# Tuning a minibinder against a carboxymuconolactone decarboxylase-like protein

The target is a carboxymuconolactone decarboxylase-like domain-containing protein.

Target sequence, possibly one domain of the protein: MSTETLNFEVPTLDQVSEKNKGILTAIKNQVGFVPNIYATYAYSENALERYTSFANGKTTFNNKEKEVINLVVSQVNGCSYCQAAHTAIGKMNGFTEEQIISLRKGEAPFNKKYDALVKTAKAITLNKGKIEDAVLEIFFNSGYNKENLVDLIVAIGEKTTTNLLHNVTGVEIDFPKAVELS

Starting minibinder: MTPEEVRAPLDELERRLIAVQEAPEPDVAEAMFIYMILVYLSYVVLPTPENQARYERLLAEETRWLARAEQ

Predicted starting complex, target first:
């Protein structure tokens, strides 16, 4: 038997199981193409299904808030793929390049509620949930509640899963590359 | 795809995007769908400076459109 290679080619629709092909086809219909990272989950018979159920679950966050979280989490975790993808998606949701760069740094001086959200997301991700009470006080005082906090932690976990998958596999980035910050 | 095979879809997607932006009611979901295809064609399928510049121009216009629609 051949040993596994360290090179991770992006699977094509014809190379994956019928179940995974069905899920990737549905993604193509919703998004217009199959992003490489979703195809990469399909190396596993079950991971793509579990991930999409997880990522598509109901949340108290709107699309802009999701991008606030996704940008800072992907910056902290050093995922160049997700930095690129969420820069593109963030702009499509109405964030300017300057706003995207601020969010990736963990700041939102243009919106005080987003500022609380992005700082809390950064602190949780960077410190693995071991954060000061003052961080939570600012988060709650900005109008978020405990349901939002749990949903934030779920969103951080969701994005971290994809960040790690890309950091390990290095699959080709199929979005415009994000500007480098540091 | 060839340049000619990519140019026609890019032209059509641009026309559809302009129609979305000119519509009396914003269809943000349709715009998002169009932009995902535009970014893929412009940065993956045929990443020429011309195609990328078209994408970036259209994206800048959408950002202003969305900011206005939120007011």
């Amino acid at each position: 038997m051949s040993t596994e290679t360290l090179n991770f080619e992006v699977p094509t629709l014809d190379q994956v199981s019928e179940k995974n092909k069905g899920i990737l086809t549905a993604i193509k219909n919703q998004v217009g193409f199959v992003p490489n990272i979703y195809a990469t989950y399909a190396y596993s018979e079950n991971a793509l299904e579990r991930y999409t159920s997880f990522a598509n679950g109901k949340t108290t966050f709107n699309n802009k808030e999701k991008e606030v979280i996704n940008l800072v989490v992907s910056q902290v975790n050093g995922c160049s793929y997700c930095q690129a993808a969420h820069t593109a998606i963030g702009k499509m949701n109405g964030f300017t390049e300057e706003q995207i760069i601020s969010l990736r740094k963990g700041e939102a001086p243009f919106n005080k509620k987003y500022d609380a959200l992005v700082k809390t997301a950064k602190a949780i991700t960077l410190n693995k949930g071991k954060i000061e009470d003052a961080v939570l006080e600012i988060f709650f005082n900005s109008g978020y509640n405990k349901e939002n906090l749990v949903d934030l932690i779920v969103a951080i976990g969701e994005k971290t899963t994809t960040n790690l998958l890309h950091n390990v596999t290095g699959v080709e980035i199929d979005f415009p590359k994000a500007v480098e910050l540091s | 795809m060839t340049p000619e095979e990519v140019r026609a879809p890019l032209d059509e997607l641009e026309r559809r995007l302009i129609a979305v932006q000119e519509a009396p009611e914003p269809d943000v979901a349709e715009a998002m769908f169009i932009y995902m295809i535009l970014v893929y064609l412009s940065y993956v399928v045929l990443p020429t400076p011309e195609n990328q510049a078209r994408y970036e121009r259209l994206l800048a216009e959408e950002t202003r459109w969305l900011a206005r629609a939120e007011q």

All structures and binding effects here are computed rather than measured, so they may be mistaken.

## Trial 1

Q: What does Tyr43Leu, in the binder's second helix, do to the starting design?

A: It is expected to reduce affinity sharply. Tyr43 rests against Pro176 in a target loop, and with leucine there is no reliable model of the complex. Aromatic rings stack well on proline, so the loss of that flat face may be the cause. The starting design remains the running best.

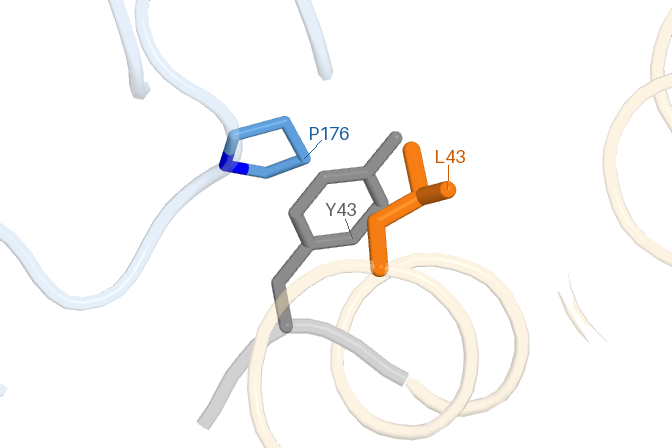
Tyr43Leu beside target Pro176, with the old side chain in gray, the new one in orange and the target residue in blue. The close-ups each come from a single predicted structure, whose polar contacts are dashed; the discussion ignores those that don't recur across predictions.

## Trial 2

Q: How does the design respond to Glu62Asp, which shortens an acidic side chain in the third helix?

A: Reduced affinity is expected, and the edit is dropped. Glu62 only grazes target Met92, yet aspartate leaves the binder's placement uncertain. So faint a contact explains little, though aspartate's poorer fit in helices may contribute.

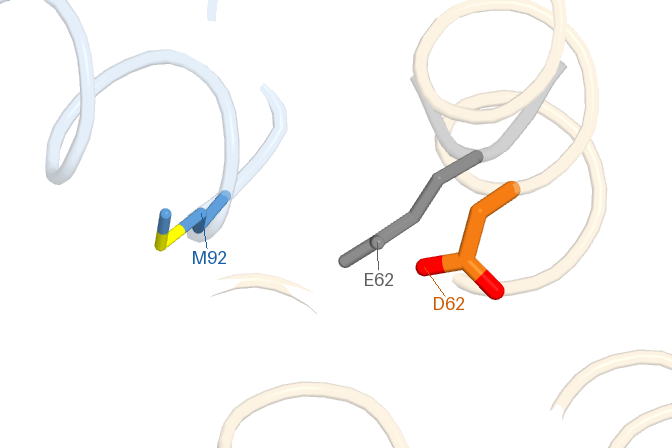
Glu62Asp next to target Met92.

## Trial 3

Q: What follows from Thr63Met, one position further along the binder?

A: The edit is expected to reduce affinity greatly and is set aside. Thr63 lies against target Thr96, whereas the methionine variant has no dependable bound arrangement. One reading is that this spot is ill suited to a long side chain that cannot donate a hydrogen bond.

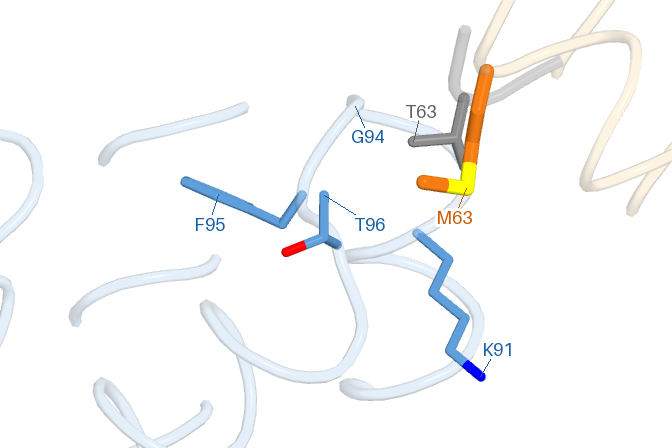
Thr63Met among target Lys91, Gly94, Phe95 and Thr96.

## Trial 4

Q: Leu59Tyr puts an aromatic ring on the binder's third helix. What is the effect?

A: A large reduction in affinity is expected, so leucine stays. Leu59 nestles against Lys91 and Met92 on a target helix. With tyrosine the binder cannot be placed with confidence, perhaps because the bigger, stiffer side chain does not fit the same space.

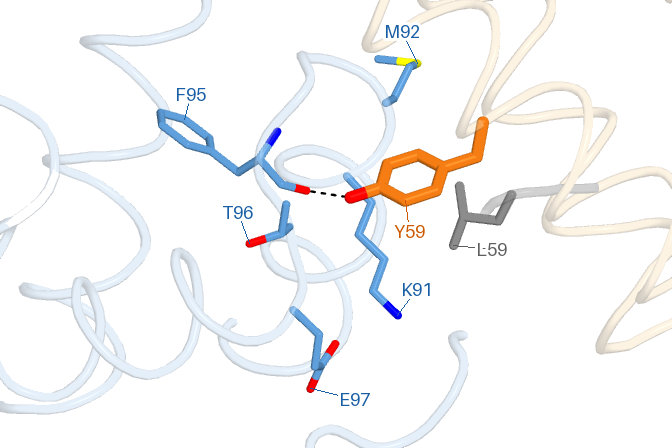
Leu59Tyr with target Lys91, Met92, Phe95, Thr96 and Glu97.

## Trial 5

Q: How does Thr63Gln compare with the running best?

A: This edit is expected to enhance affinity. Where threonine leans on target Thr96, glutamine forms hydrogen bonds with the backbone of target Lys91 and Phe95. Methionine has similar reach and fares poorly, which suggests that the amide matters more than length alone. The Thr63Gln variant becomes the running best.

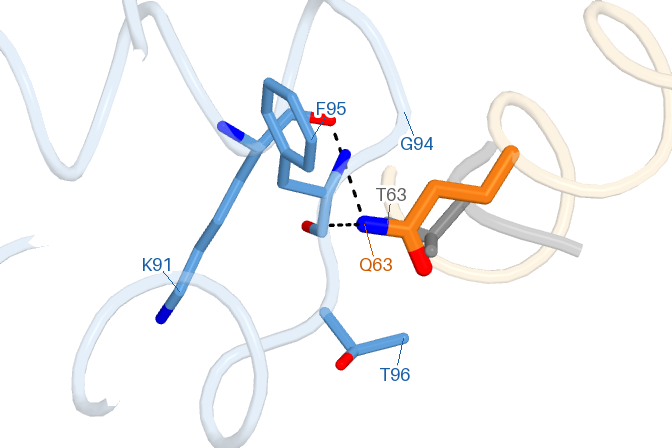
Thr63Gln among target Lys91, Gly94, Phe95 and Thr96.

## Trial 6

Q: With Thr63Gln in place, what does Tyr35Met do in the binder's second helix?

A: In this background it is expected to reduce affinity steeply, and it is not kept. Tyr35 presses on target Met92, and the variant yields no trustworthy complex. Methionine could in principle offer a similar nonpolar contact, so the contacts leave the loss unexplained.

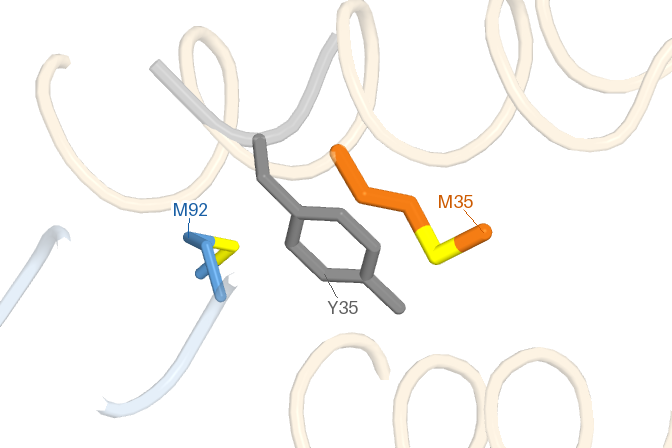
Tyr35Met beside target Met92.

## Trial 7

Q: Ile37Arg trades a nonpolar side chain on the second helix for a charged one. How does it fare?

A: Enhanced affinity is expected. Ile37 simply touches Gly32 in a target loop, while arginine keeps that contact and adds a hydrogen bond to the glycine's backbone. Glycine leaves its backbone accessible, which probably suits a long hydrogen-bond donor. The running best now carries Ile37Arg + Thr63Gln.

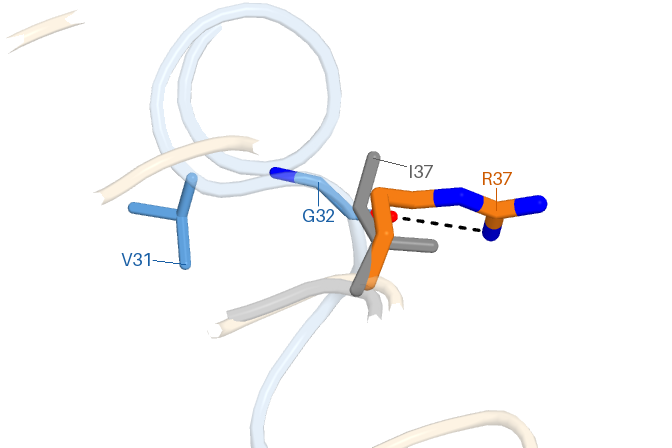
Ile37Arg with target Val31 and Gly32.

## Trial 8

Q: What comes of Tyr55Ile, in the binder's third helix?

A: It is expected to reduce affinity by a wide margin, and tyrosine is retained. Tyr55 only brushes target Met92, but with isoleucine the binding mode becomes uncertain. Direct contact hardly accounts for this; the ring may instead help support the binder's own helices.

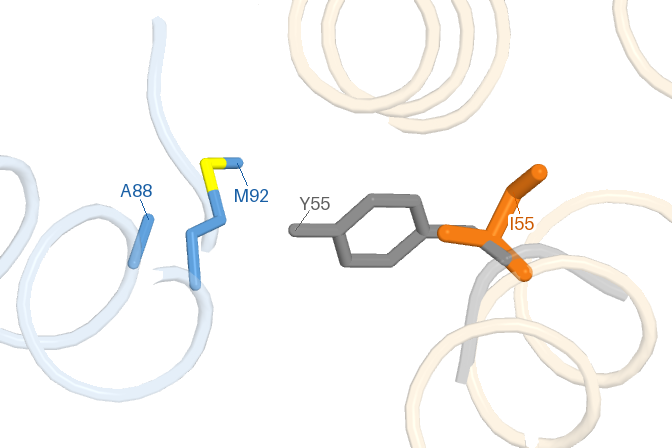
Tyr55Ile near target Ala88 and Met92.

## Trial 9

Q: What happens when Leu59Lys adds a positive charge to the third helix?

A: Affinity is expected to fall heavily, so the running best stands. Leucine covers target Lys91 and Met92, while lysine gives no convincing bound structure. A charge may be unwelcome beside another lysine and a nonpolar methionine. Taken with the tyrosine result, this points to a preference for a compact hydrophobic side chain.

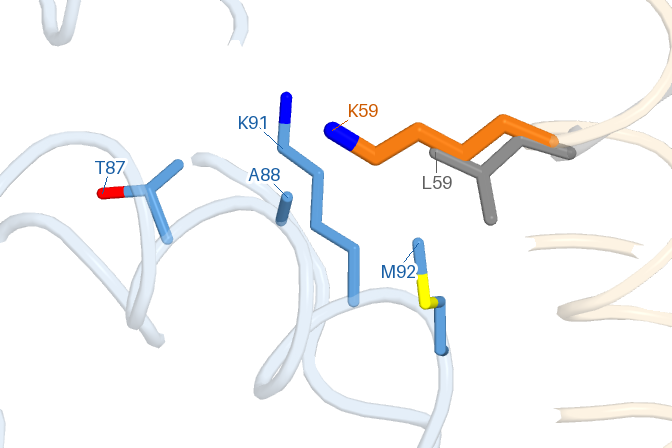
Leu59Lys, laid onto the earlier design's pose, with target Thr87, Ala88, Lys91 and Met92.

## Trial 10

Q: Arg37Glu reverses the charge at binder position 37. What is the outcome?

A: The reversal is expected to reduce affinity strongly, and arginine stays. Arg37 hydrogen-bonds to the backbone of target Gly32, whereas the glutamate variant has no well-defined placement. Glutamate cannot donate that bond, and its charge may sit worse near backbone oxygens than neutral isoleucine does.

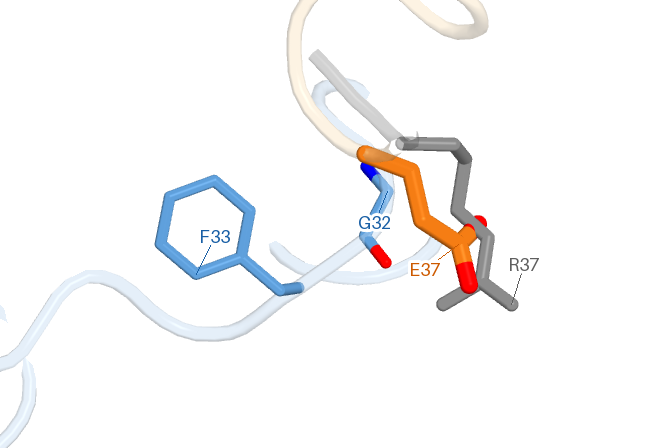
Arg37Glu with target Gly32 and Phe33.

## Trial 11

Q: How does Tyr40Ser, on the second helix, affect the design?

A: A much lower affinity is expected, so the edit is discarded. Binder Tyr40 meets the ring of target Phe33, and with serine the complex is no longer reliably modelled. Serine offers a hydroxyl but no ring, so lost aromatic packing is the likely cause.

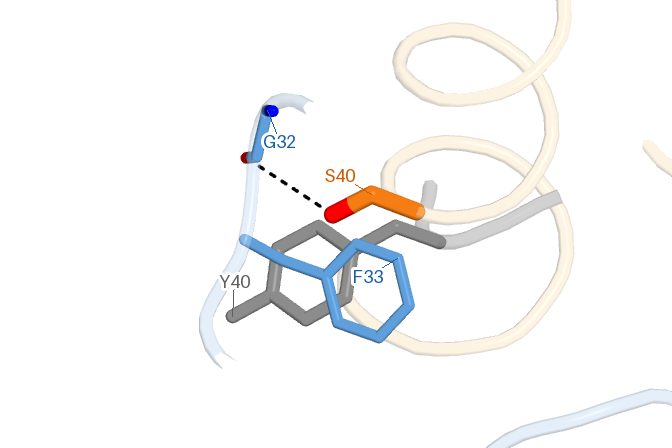
Tyr40Ser with target Gly32 and Phe33.

## Trial 12

Q: What does Tyr35Met do now that the running best holds Ile37Arg + Thr63Gln?

A: This time it is expected to enhance affinity. Met35 sits against target Met92 just as tyrosine does, and binder Leu66 regains a contact with target Asn93 seen in the starting design. A flexible side chain may let the helices settle more closely.

Only Ile37Arg separates this variant from that of trial 6, so the effect appears to depend on context, possibly on arginine's extra anchor. The running best becomes Tyr35Met + Ile37Arg + Thr63Gln.

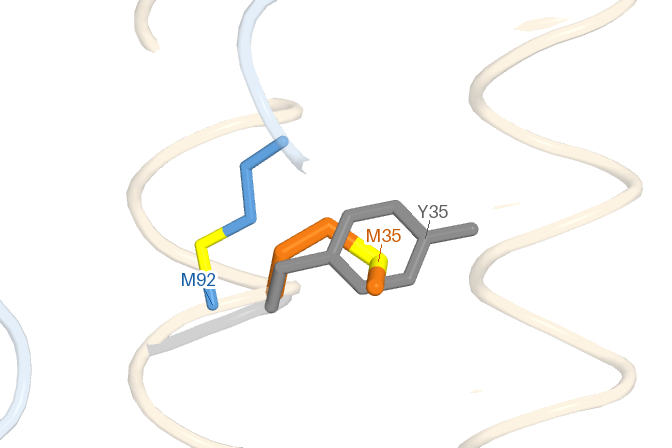
Tyr35Met next to target Met92.

## Trial 13

Q: What results from Val44Arg, late in the binder's second helix?

A: It is expected to reduce affinity severely and is not carried forward. Val44 rests on target Asp174. Arginine instead forms a salt bridge with target Glu172, the binder shifts, and binder Phe33 loses touch with target Gly32. The new ion pair seems to come at the expense of the wider fit.

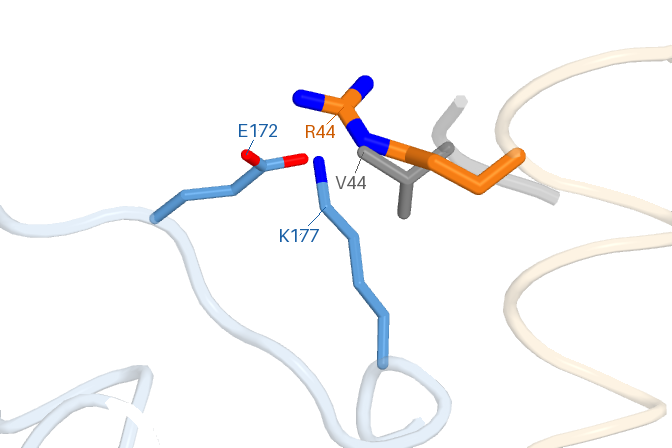
Val44Arg with target Glu172 and Lys177, the old binder laid onto the new pose.

## Trial 14

Q: How does Glu62His, in the third helix, measure up?

A: Histidine is expected to enhance affinity. Glutamate scarcely reaches target Met92, but histidine lies against it and hydrogen-bonds to its backbone. The ring supplies a flat surface and a donor, both of which glutamate and aspartate lack, and that plausibly explains the gain. Glu62His joins the running best.

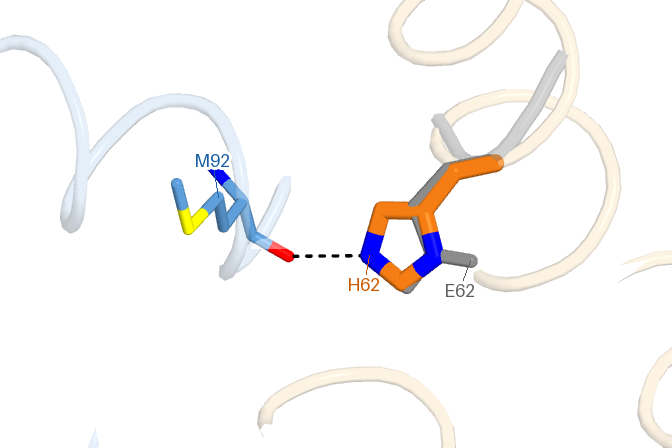
Glu62His beside target Met92.

## Trial 15

Q: Tyr55Ala trims a binder side chain to a methyl group. What changes?

A: The expected effect is reduced affinity, so Tyr55 stays. Alanine makes no lasting contact in place of tyrosine's light touch on target Met92. Elsewhere, binder Phe33 parts from target Gly32, and binder Met36 from target Val31. These losses, together with the isoleucine result, suggest that tyrosine helps position the binding face.

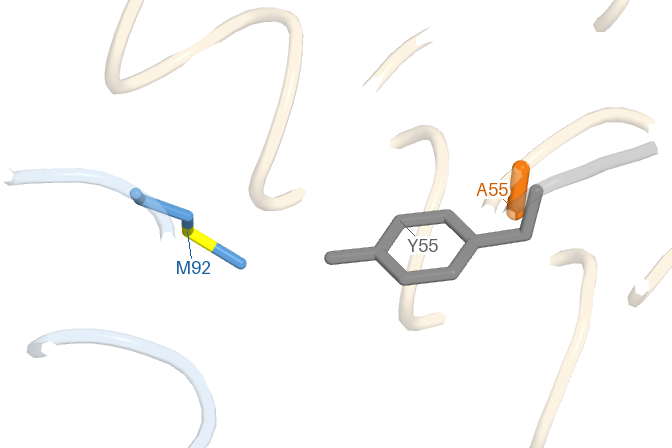
Tyr55Ala near target Met92.

## Trial 16

Q: What is the effect of Tyr40Phe, which removes a hydroxyl from the second helix?

A: Affinity is expected to stay about level, and the running best is unchanged. Either ring packs against target Phe33. Set beside the serine result, this implies that the ring does the work and the hydroxyl is dispensable.

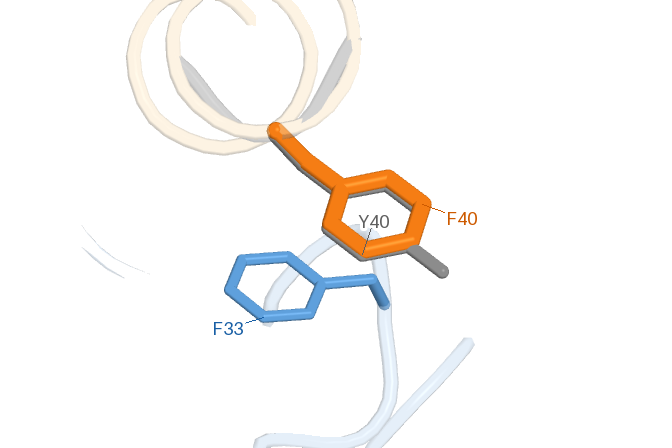
Tyr40Phe beside target Phe33.

## Trial 17

Q: How does Phe33Arg, on the binder's second helix, turn out?

A: Little change in affinity is expected, and the edit is not adopted. Binder Phe33 spans target Gln30, Val31 and Gly32, while arginine keeps only the Gln30 contact. Meanwhile, binder Arg37 gains hydrogen bonds to the backbone of target Asn29 and Gln30 and a contact with target Val31. The gains may offset the losses.

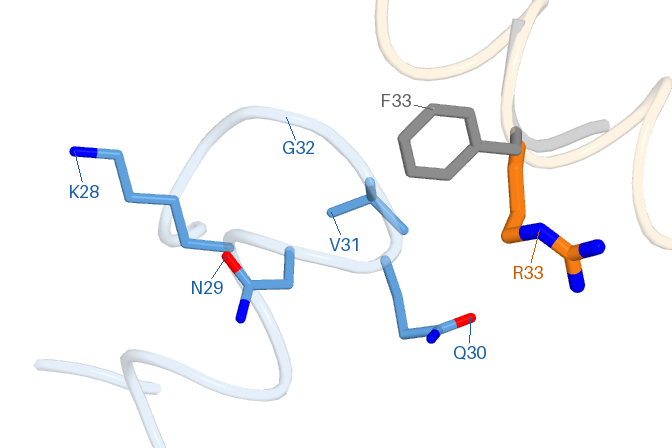
Phe33Arg with target Lys28, Asn29, Gln30, Val31 and Gly32.

## The overall best design

The best design carries Tyr35Met + Ile37Arg + Glu62His + Thr63Gln. Together these edits are expected to enhance affinity greatly over the start, and the interface is predicted with confidence.

Its sequence: MTPEEVRAPLDELERRLIAVQEAPEPDVAEAMFIMMRLVYLSYVVLPTPENQARYERLLAEHQRWLARAEQ

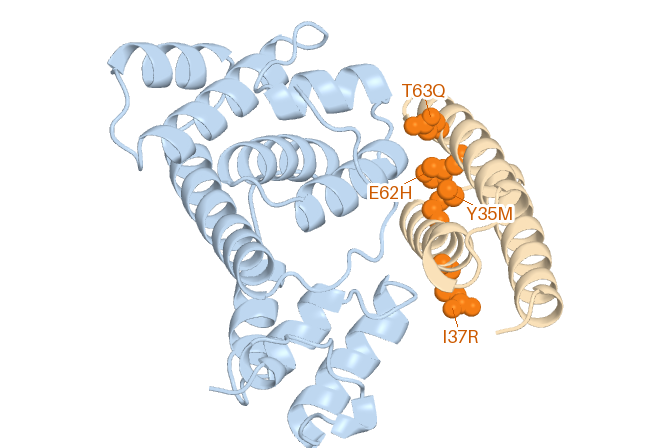
The whole final complex, with the target in pale blue, the binder in pale orange and the side chains that differ from the start as orange spheres.

## What this target wants from a binder

The predictions favor a largely nonpolar cradle for target Met92, formed by binder Met32, Met35, Met36, Val39, Leu59 and His62. Leucine is preferred at 59, while methionine at 35 is favored only in the background containing Arg37. Against the target's loops, they favor aromatic rings: tyrosine or phenylalanine at binder position 40 for target Phe33, and tyrosine at 43 for target Pro176.

They also favor side chains that hydrogen-bond to the target's backbone: binder Arg37 to Gly32, His62 to Met92, and Gln63 to Lys91 and Phe95. Binder position 33 accepts either phenylalanine or arginine, and Tyr55 is worth keeping despite its faint contact.

On the binder, the predictions argue against losing the rings at 40, 43 or 55, and against tyrosine or lysine at 59, glutamate at 37, aspartate at 62 and methionine at 63. At 44 they prefer valine to arginine, whose salt bridge comes with a shifted binder and much weaker predicted binding.